# A helical minibinder against a Chlamydiota anti-sigma factor antagonist

The starting design is a 65-residue minibinder that lays its first two helices across a mostly helical face of its target, an anti-sigma factor antagonist from Chlamydiota.

Target sequence: MVLGLKIKAEEIDRIIILRLLGRLDASSSSLLQNRLNVLLKEGHETILLDFSDIDYLSSAGLRVLLSFTKSYKENKKRLSIFSVTEDVMDIIKLTGFDKILDIYKNEKEAILEKNL

Starting design: MTRAERKANLSEIIISGAEWLKEEQKHRSKELLAERFDRLKELAAKVDPAVLEFVKATAKEVMSN

Modelled complex:
Amino acid sequence: MVLGLKIKAEEIDRIIILRLLGRLDASSSSLLQNRLNVLLKEGHETILLDFSDIDYLSSAGLRVLLSFTKSYKENKKRLSIFSVTEDVMDIIKLTGFDKILDIYKNEKEAILEKNL
Amino acid sequence: MTRAERKANLSEIIISGAEWLKEEQKHRSKELLAERFDRLKELAAKVDPAVLEFVKATAKEVMSN
């Protein structure tokens, strides 16, 4: 099956970084959901989502981000997002959900846990 | 993406966001929920009157519990 999303996992100092490429639409969002479910059960305490190559966010994609931000927090783990493009960030800010999601300007700040 | 497609996507995002806030009502303060619903109403008013009415009804249900 060809989905509009590719995910590459990278580990840096016990932090898992998911490099996302493409779209978070109705069909591709399940790929991210499944990956986050697996990672939630593993021993890693910090998962970072690289959004630098995400060019589209649907309602399904937003729901995955909101739900897993909550799920990771409930498990005393961290799910954060960085390098969100202007167009995608505009949608997140317009809805006000930037106040619920944990978003960083870039990878360096996300790894260092600095808030903007 | 066409203008109609962008409007439809934003409408679905607003509706899904309101539904998510309703699901969250037992885990969030009334102040946070009210603030988030107010933001969604503001956006919906610029997008589609039907979406605005959905958000208003959902907010009223949540705030009355």

The binder's first helix runs from the target's Tyr56 loop past Arg63 to Lys70, setting its own Ile13, Trp20 and Leu21 against the surface. Its second helix covers target Leu94, Thr95 and Lys99. All structures and binding outcomes here come from prediction, and none has been measured.

## Round 1: glutamate 19 to arginine

Binder Glu19, on the first helix, forms a salt bridge with target Arg63. With arginine in its place, predicted affinity is lower. The model finds no reliable placement, probably because an attractive pair has become two positive charges.

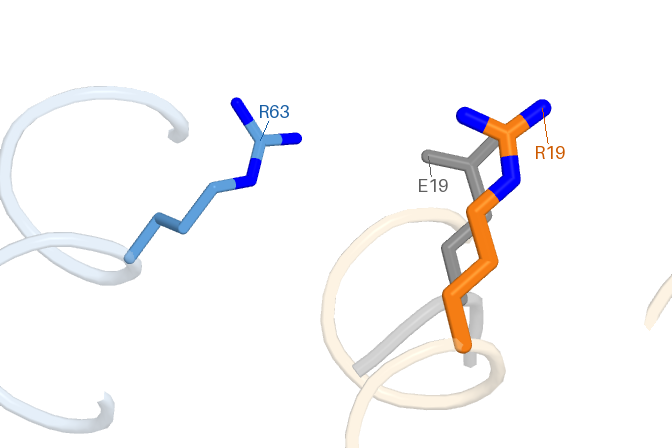
Glutamate 19 to arginine beside target Arg63, with the old side chain gray, the new one orange and the target's residues blue. Dashes in these pictures mark polar contacts in a single prediction; a bond that most other predictions lack is treated as absent in the text.

## Round 2: serine 16 to histidine

Binder Ser16 only grazes target Ser59 and Arg63. The histidine variant comes out behind in the prediction. Its pose is uncertain, but a ring may need more room than this position offers.

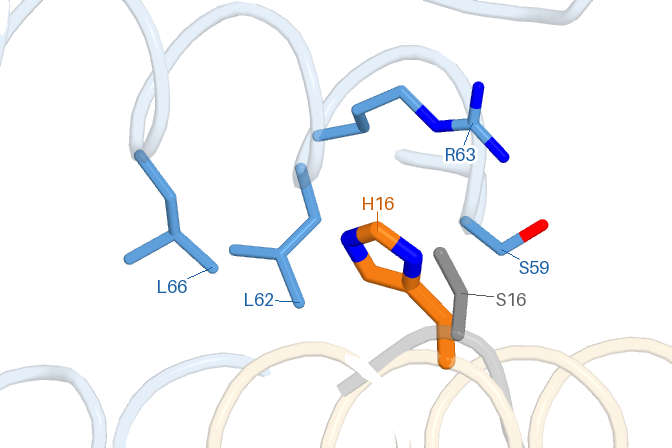
Serine 16 to histidine, with target Ser59, Leu62, Arg63 and Leu66.

## Round 3: glutamate 19 to tryptophan and arginine 39 to leucine

Binder Glu19 pairs with target Arg63, while Arg39, on the binder's second helix, rests on target Leu94 and hydrogen-bonds to the backbone there and at Lys93. The double replacement is predicted to bind far worse. No dependable complex emerges; losing these polar links could matter, but the cost cannot be divided between the two changes.

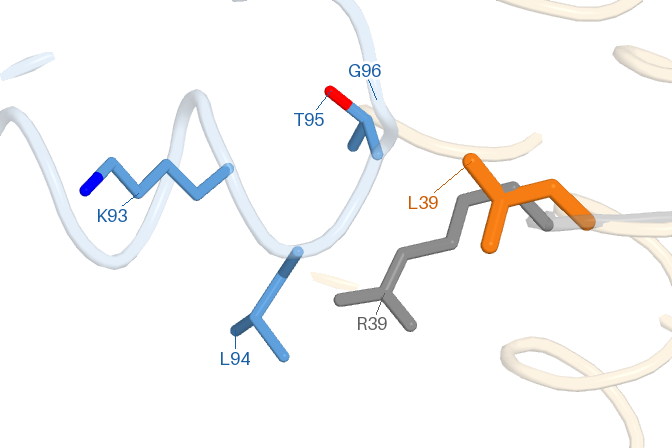
Arginine 39 to leucine, with target Lys93, Leu94, Thr95 and Gly96.

## Round 4: glycine 17 to glutamine

Gly17, in the binder's first helix, lies just within reach of target Phe97. By the model, glutamine here makes binding much less likely. The variant has no settled pose, and the absence of a side chain may be what lets the helix approach closely.

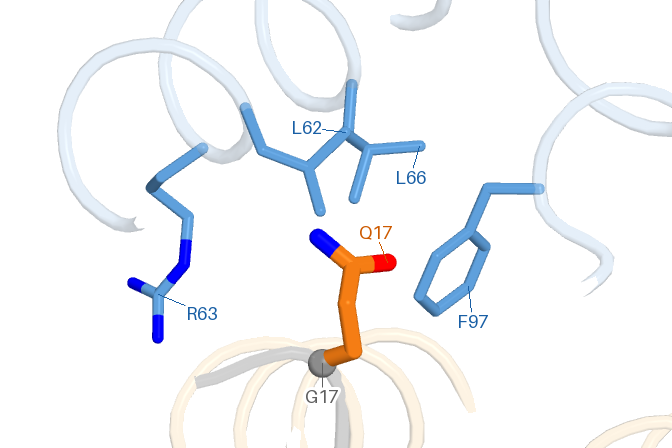
Glycine 17 to glutamine, laid onto the earlier design's pose, with target Leu62, Arg63, Leu66 and Phe97.

## Round 5: serine 16 to lysine

Lysine replaces binder Ser16, which brushes target Ser59 and Arg63. Predicted affinity is much lower. The model cannot place the binder with confidence; a long cation near target Arg63 plausibly adds repulsion to crowding.

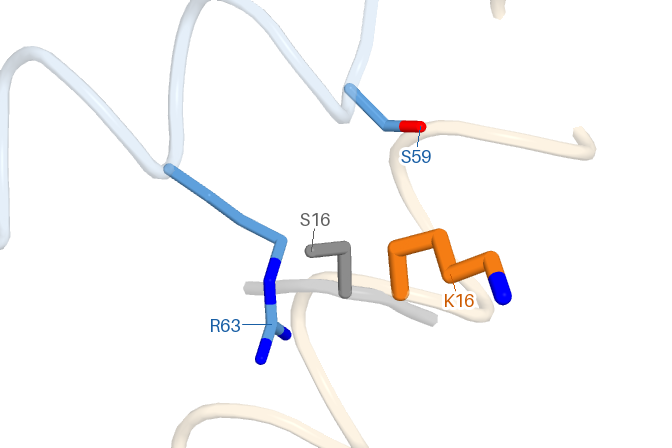
Serine 16 to lysine, with target Ser59 and Arg63.

## Round 6: isoleucine 13 to serine and arginine 39 to glutamate

Binder Ile13 sits against target Ser58, Ser59 and Ile91, and binder Arg39 holds the target backbone at Lys93 and Leu94. This pair comes out far behind in the prediction, so the start remains the working design. There is no trustworthy pose to inspect. Lost hydrophobic packing, an acid facing backbone carbonyls, or both could be responsible.

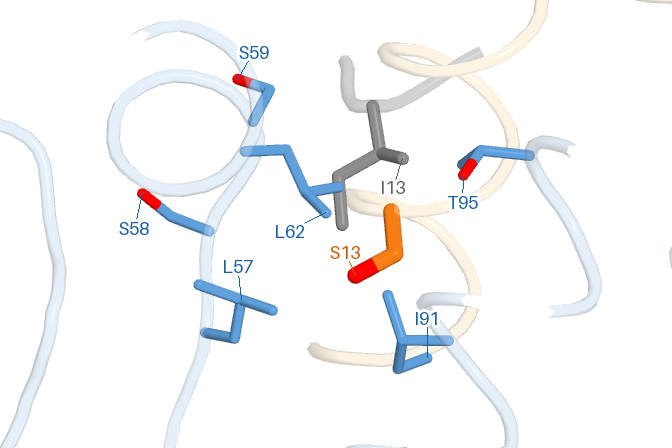
Isoleucine 13 to serine, with target residues including Ser58, Ser59, Leu62 and Ile91.

## Round 7: asparagine 9 to tyrosine and arginine 28 to tyrosine

Binder Asn9 lies against target Tyr56, hydrogen-bonding to it and to the Leu57 backbone. Arg28, in a binder loop, skims target Ile100. With both tyrosines the design is predicted to bind far better, and it becomes the working design.

Tyr9 retains the backbone hydrogen bond and nestles against target Tyr56, Leu57 and Ile91, whereas Tyr28 only brushes target Lys70 and Ile100. Binder Trp20 and His27 gain hydrogen bonds to target Ser67 and Glu74, respectively. Binder Ile13 trades target Ser58 for Leu62, and binder Met1 leaves target Tyr56. The broader packing of Tyr9 is an attractive explanation, but neither replacement is tested alone.

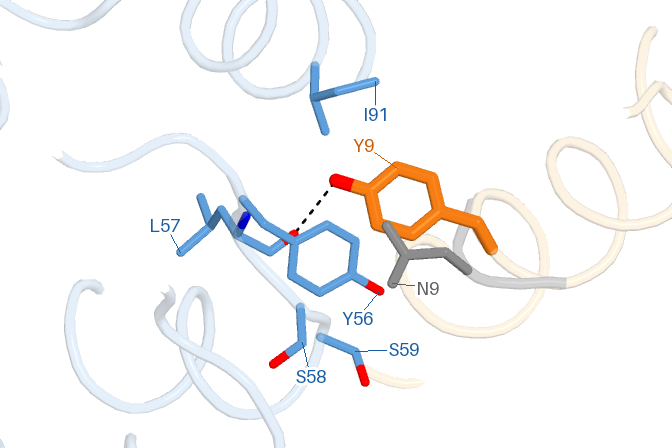
Asparagine 9 to tyrosine, with target Tyr56, Leu57, Ser58, Ser59 and Ile91.

## Round 8: glutamate 19 to tryptophan

Binder Glu19, the salt-bridge partner of target Arg63, now changes to tryptophan on its own. Binding is less likely, by the model. The indole hardly reaches Arg63, and although binder Leu32 and Arg36 pick up target Ile100 and Gly96, that apparently does not repay the lost charge pair.

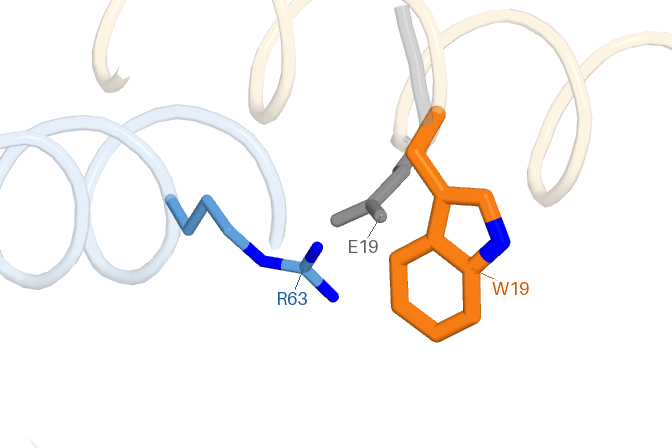
Glutamate 19 to tryptophan, with target Arg63.

## Round 9: glutamate 24 to asparagine

Glu24, late in the binder's first helix, leans on target Lys70 and forms a salt bridge with it. Asparagine comes out ahead in the prediction and is carried forward. Asn24 still touches the lysine without the bridge, and binder Trp20 now reaches it too. Perhaps this packing outweighs an exposed ion pair, for which water competes.

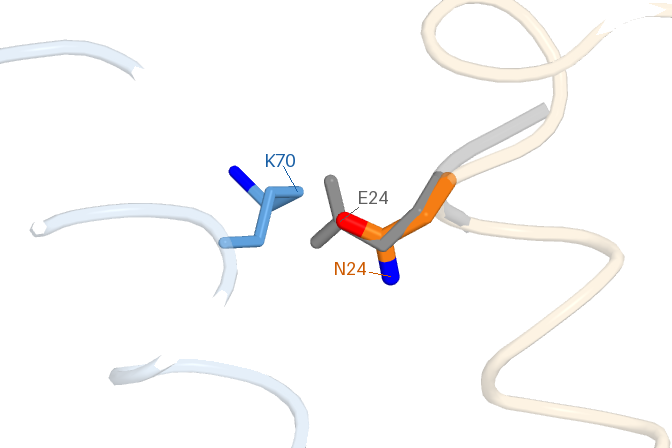
Glutamate 24 to asparagine, with target Lys70.

## Round 10: tyrosine 9 to valine

In the working design, Tyr9 contacts target Tyr56 and Ile91 and hydrogen-bonds to the Leu57 backbone. Valine leaves predicted affinity much lower. No clear pose survives, which suggests that a short side chain without a hydrogen-bonding group cannot span this site.

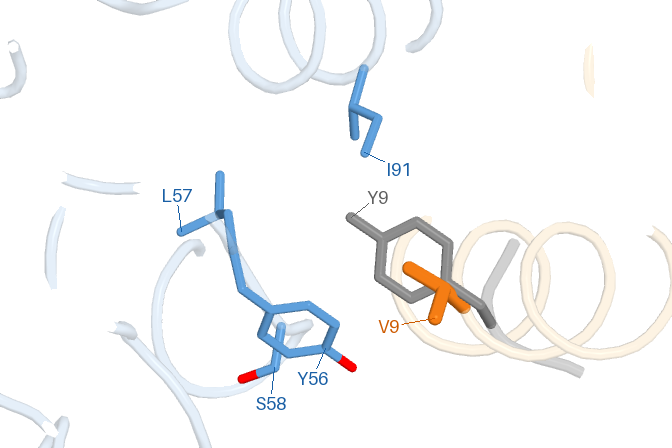
Tyrosine 9 to valine, with target Tyr56, Leu57, Ser58 and Ile91.

## Round 11: tyrosine 9 to isoleucine

The same binder tyrosine, lying between the target's Tyr56 loop and Ile91, becomes isoleucine. This variant is predicted to bind far worse than the working design. Its placement is again unresolved. Hydrophobicity alone seems insufficient without tyrosine's reach, ring or hydroxyl.

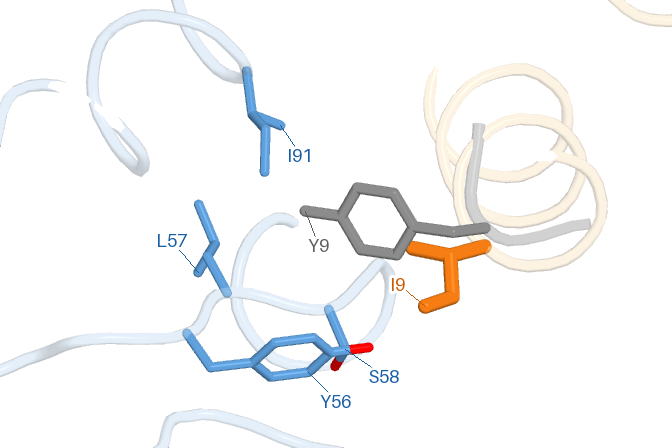
Tyrosine 9 to isoleucine, with target Tyr56, Leu57, Ser58 and Ile91.

## Round 12: serine 16 to aspartate

Aspartate takes the place of binder Ser16, in glancing contact with target Ser59 and Arg63. The prediction puts it far behind. Asp16 touches and hydrogen-bonds to target Ser59, but binder Trp20 loses its packing against target Arg63. Taken with histidine and lysine, this suggests a position that needs something small and neutral.

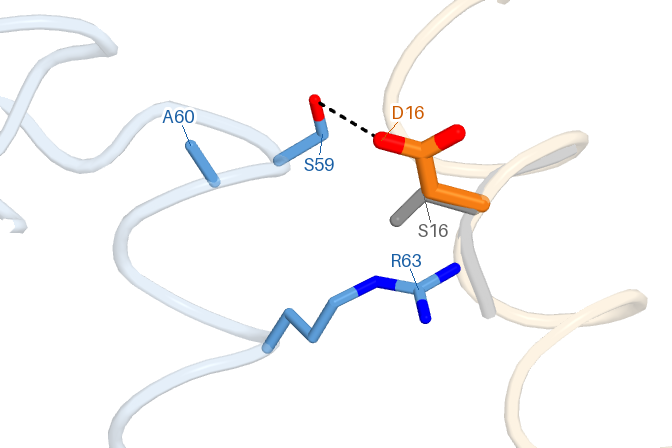
Serine 16 to aspartate, with target Ser59, Ala60 and Arg63.

## Round 13: glutamate 23 to threonine

Binder Glu23, a helical turn beyond Glu19, also forms a salt bridge with target Arg63. With threonine, the design is much less likely to bind, by the model. Thr23 makes no lasting contact with the target, presumably because it has neither the length nor the charge to engage the arginine.

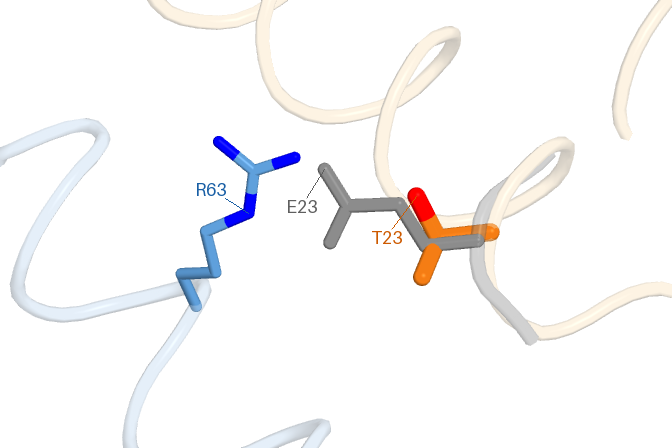
Glutamate 23 to threonine, with target Arg63.

## Round 14: leucine 21 to histidine

Binder Leu21 rests against target Phe97. Predicted affinity is far lower with histidine. His21 still meets that ring and binder Arg36 gains target Ile100, but binder Trp20 loses its hold on target Arg63 and Ser67. A polar ring probably suits this hydrophobic patch poorly and unsettles its neighbor.

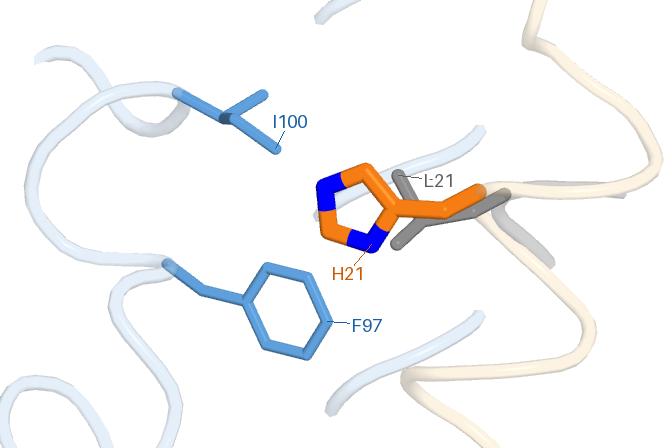
Leucine 21 to histidine, with target Phe97 and Ile100.

## Round 15: arginine 39 to serine

Binder Arg39 hydrogen-bonds to the target backbone at Lys93 and Leu94 and now lies against Thr95. The serine variant is predicted to bind better and becomes the working design. Ser39 only skims target Leu94, Thr95 and Gly96, while binder Arg36 gains packing against target Ile100. The contacts do not readily explain the gain, though removing a long, flexible side chain may help the second helix settle.

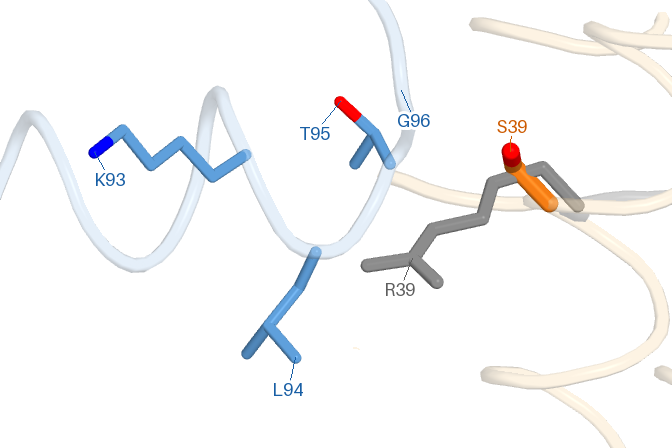
Arginine 39 to serine, with target Lys93, Leu94, Thr95 and Gly96.

## Round 16: tryptophan 20 to leucine and serine 39 to glutamine

Binder Trp20 spreads over target Arg63, Leu66, Ser67 and Lys70, with a hydrogen bond to Ser67; binder Ser39 lightly touches target Leu94 through Gly96. Together the replacements come out far behind in the prediction. No convincing pose remains. Losing the broad indole is a plausible cause, but the glutamine may contribute.

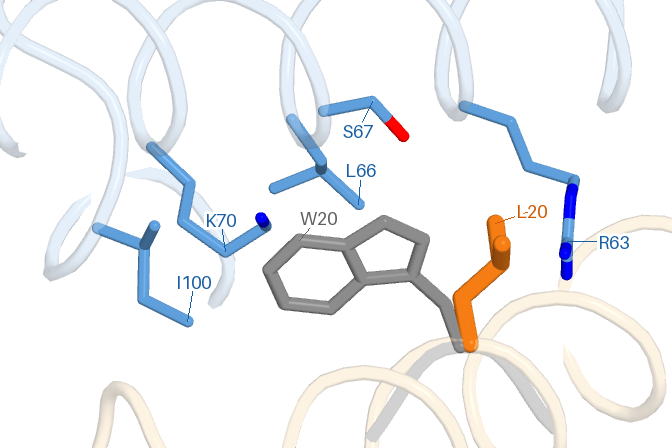
Tryptophan 20 to leucine, laid onto the earlier design's pose, with target Arg63, Leu66, Ser67, Lys70 and Ile100.

## Round 17: glutamate 12 to aspartate

Binder Glu12 lies against target Ser59. Shortening it to aspartate leaves predicted affinity about the same, and the glutamate stays. Asp12 hydrogen-bonds to that serine in place of the packing, apparently an even trade.

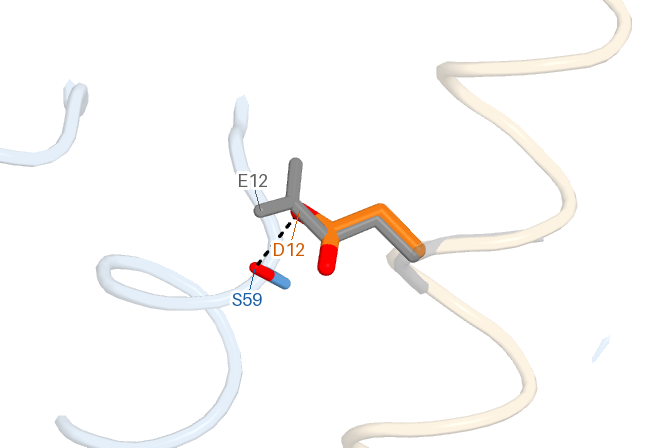
Glutamate 12 to aspartate, with target Ser59.

## Round 18: alanine 59 to glutamate

Ala59, on the binder's third helix, has no persistent contact with the target. By the model, the glutamate variant is about as likely to bind, and the working design is unchanged. Glu59 also stays clear of the target, which probably explains the indifference.

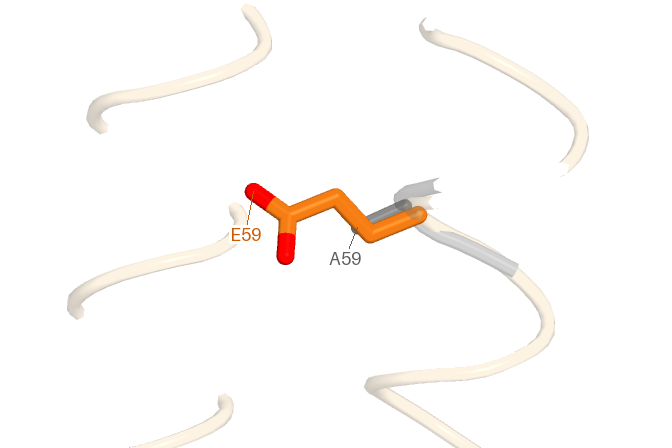
Alanine 59 to glutamate, with no target residue near enough to draw.

## The final design and what the target wants

The best of the series is the working design from round 15, predicted to bind far better than the start. It carries Tyr9, Asn24, Tyr28 and Ser39.

Final design: MTRAERKAYLSEIIISGAEWLKENQKHYSKELLAERFDSLKELAAKVDPAVLEFVKATAKEVMSN

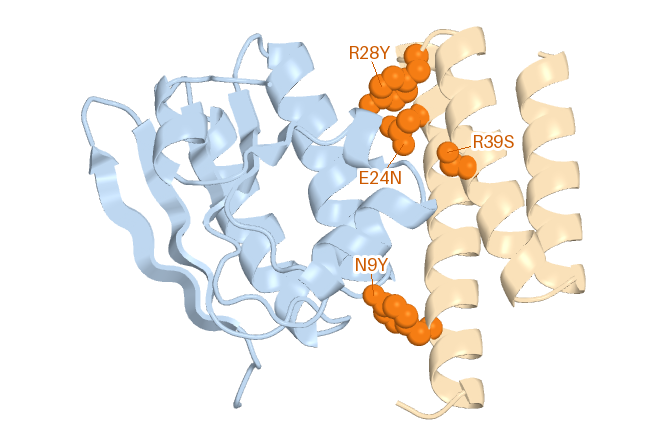
The whole final complex, with the target pale blue, the binder pale orange and the side chains that differ from the start as orange spheres.

The predictions favor a first helix anchored by large aromatics: binder Tyr9 against target Tyr56 and Ile91, bonded to the Leu57 backbone, and binder Trp20 along the target helix from Arg63 to Lys70. Aliphatic residues fill in, with binder Ile13 on target Leu62 and Ile91 and binder Leu21 on target Phe97, although Ile13 and Trp20 are only ever replaced alongside another residue. The binder's Tyr28, Leu32, Arg36, Leu40 and Leu43 cover the target from Leu94 to Ile100.

Near target Arg63, the model prefers glutamate at binder positions 23 and 19, even though only Glu23 shows the salt bridge in the final complex. Elsewhere it favors smaller, neutral side chains on the binder: asparagine over glutamate at 24, and serine over arginine at 39. The binder changes to avoid, by these predictions, are bulk or charge at Ser16, a long side chain at Gly17, a polar ring at Leu21, a branched aliphatic residue at Tyr9, and the loss of either acid beside target Arg63.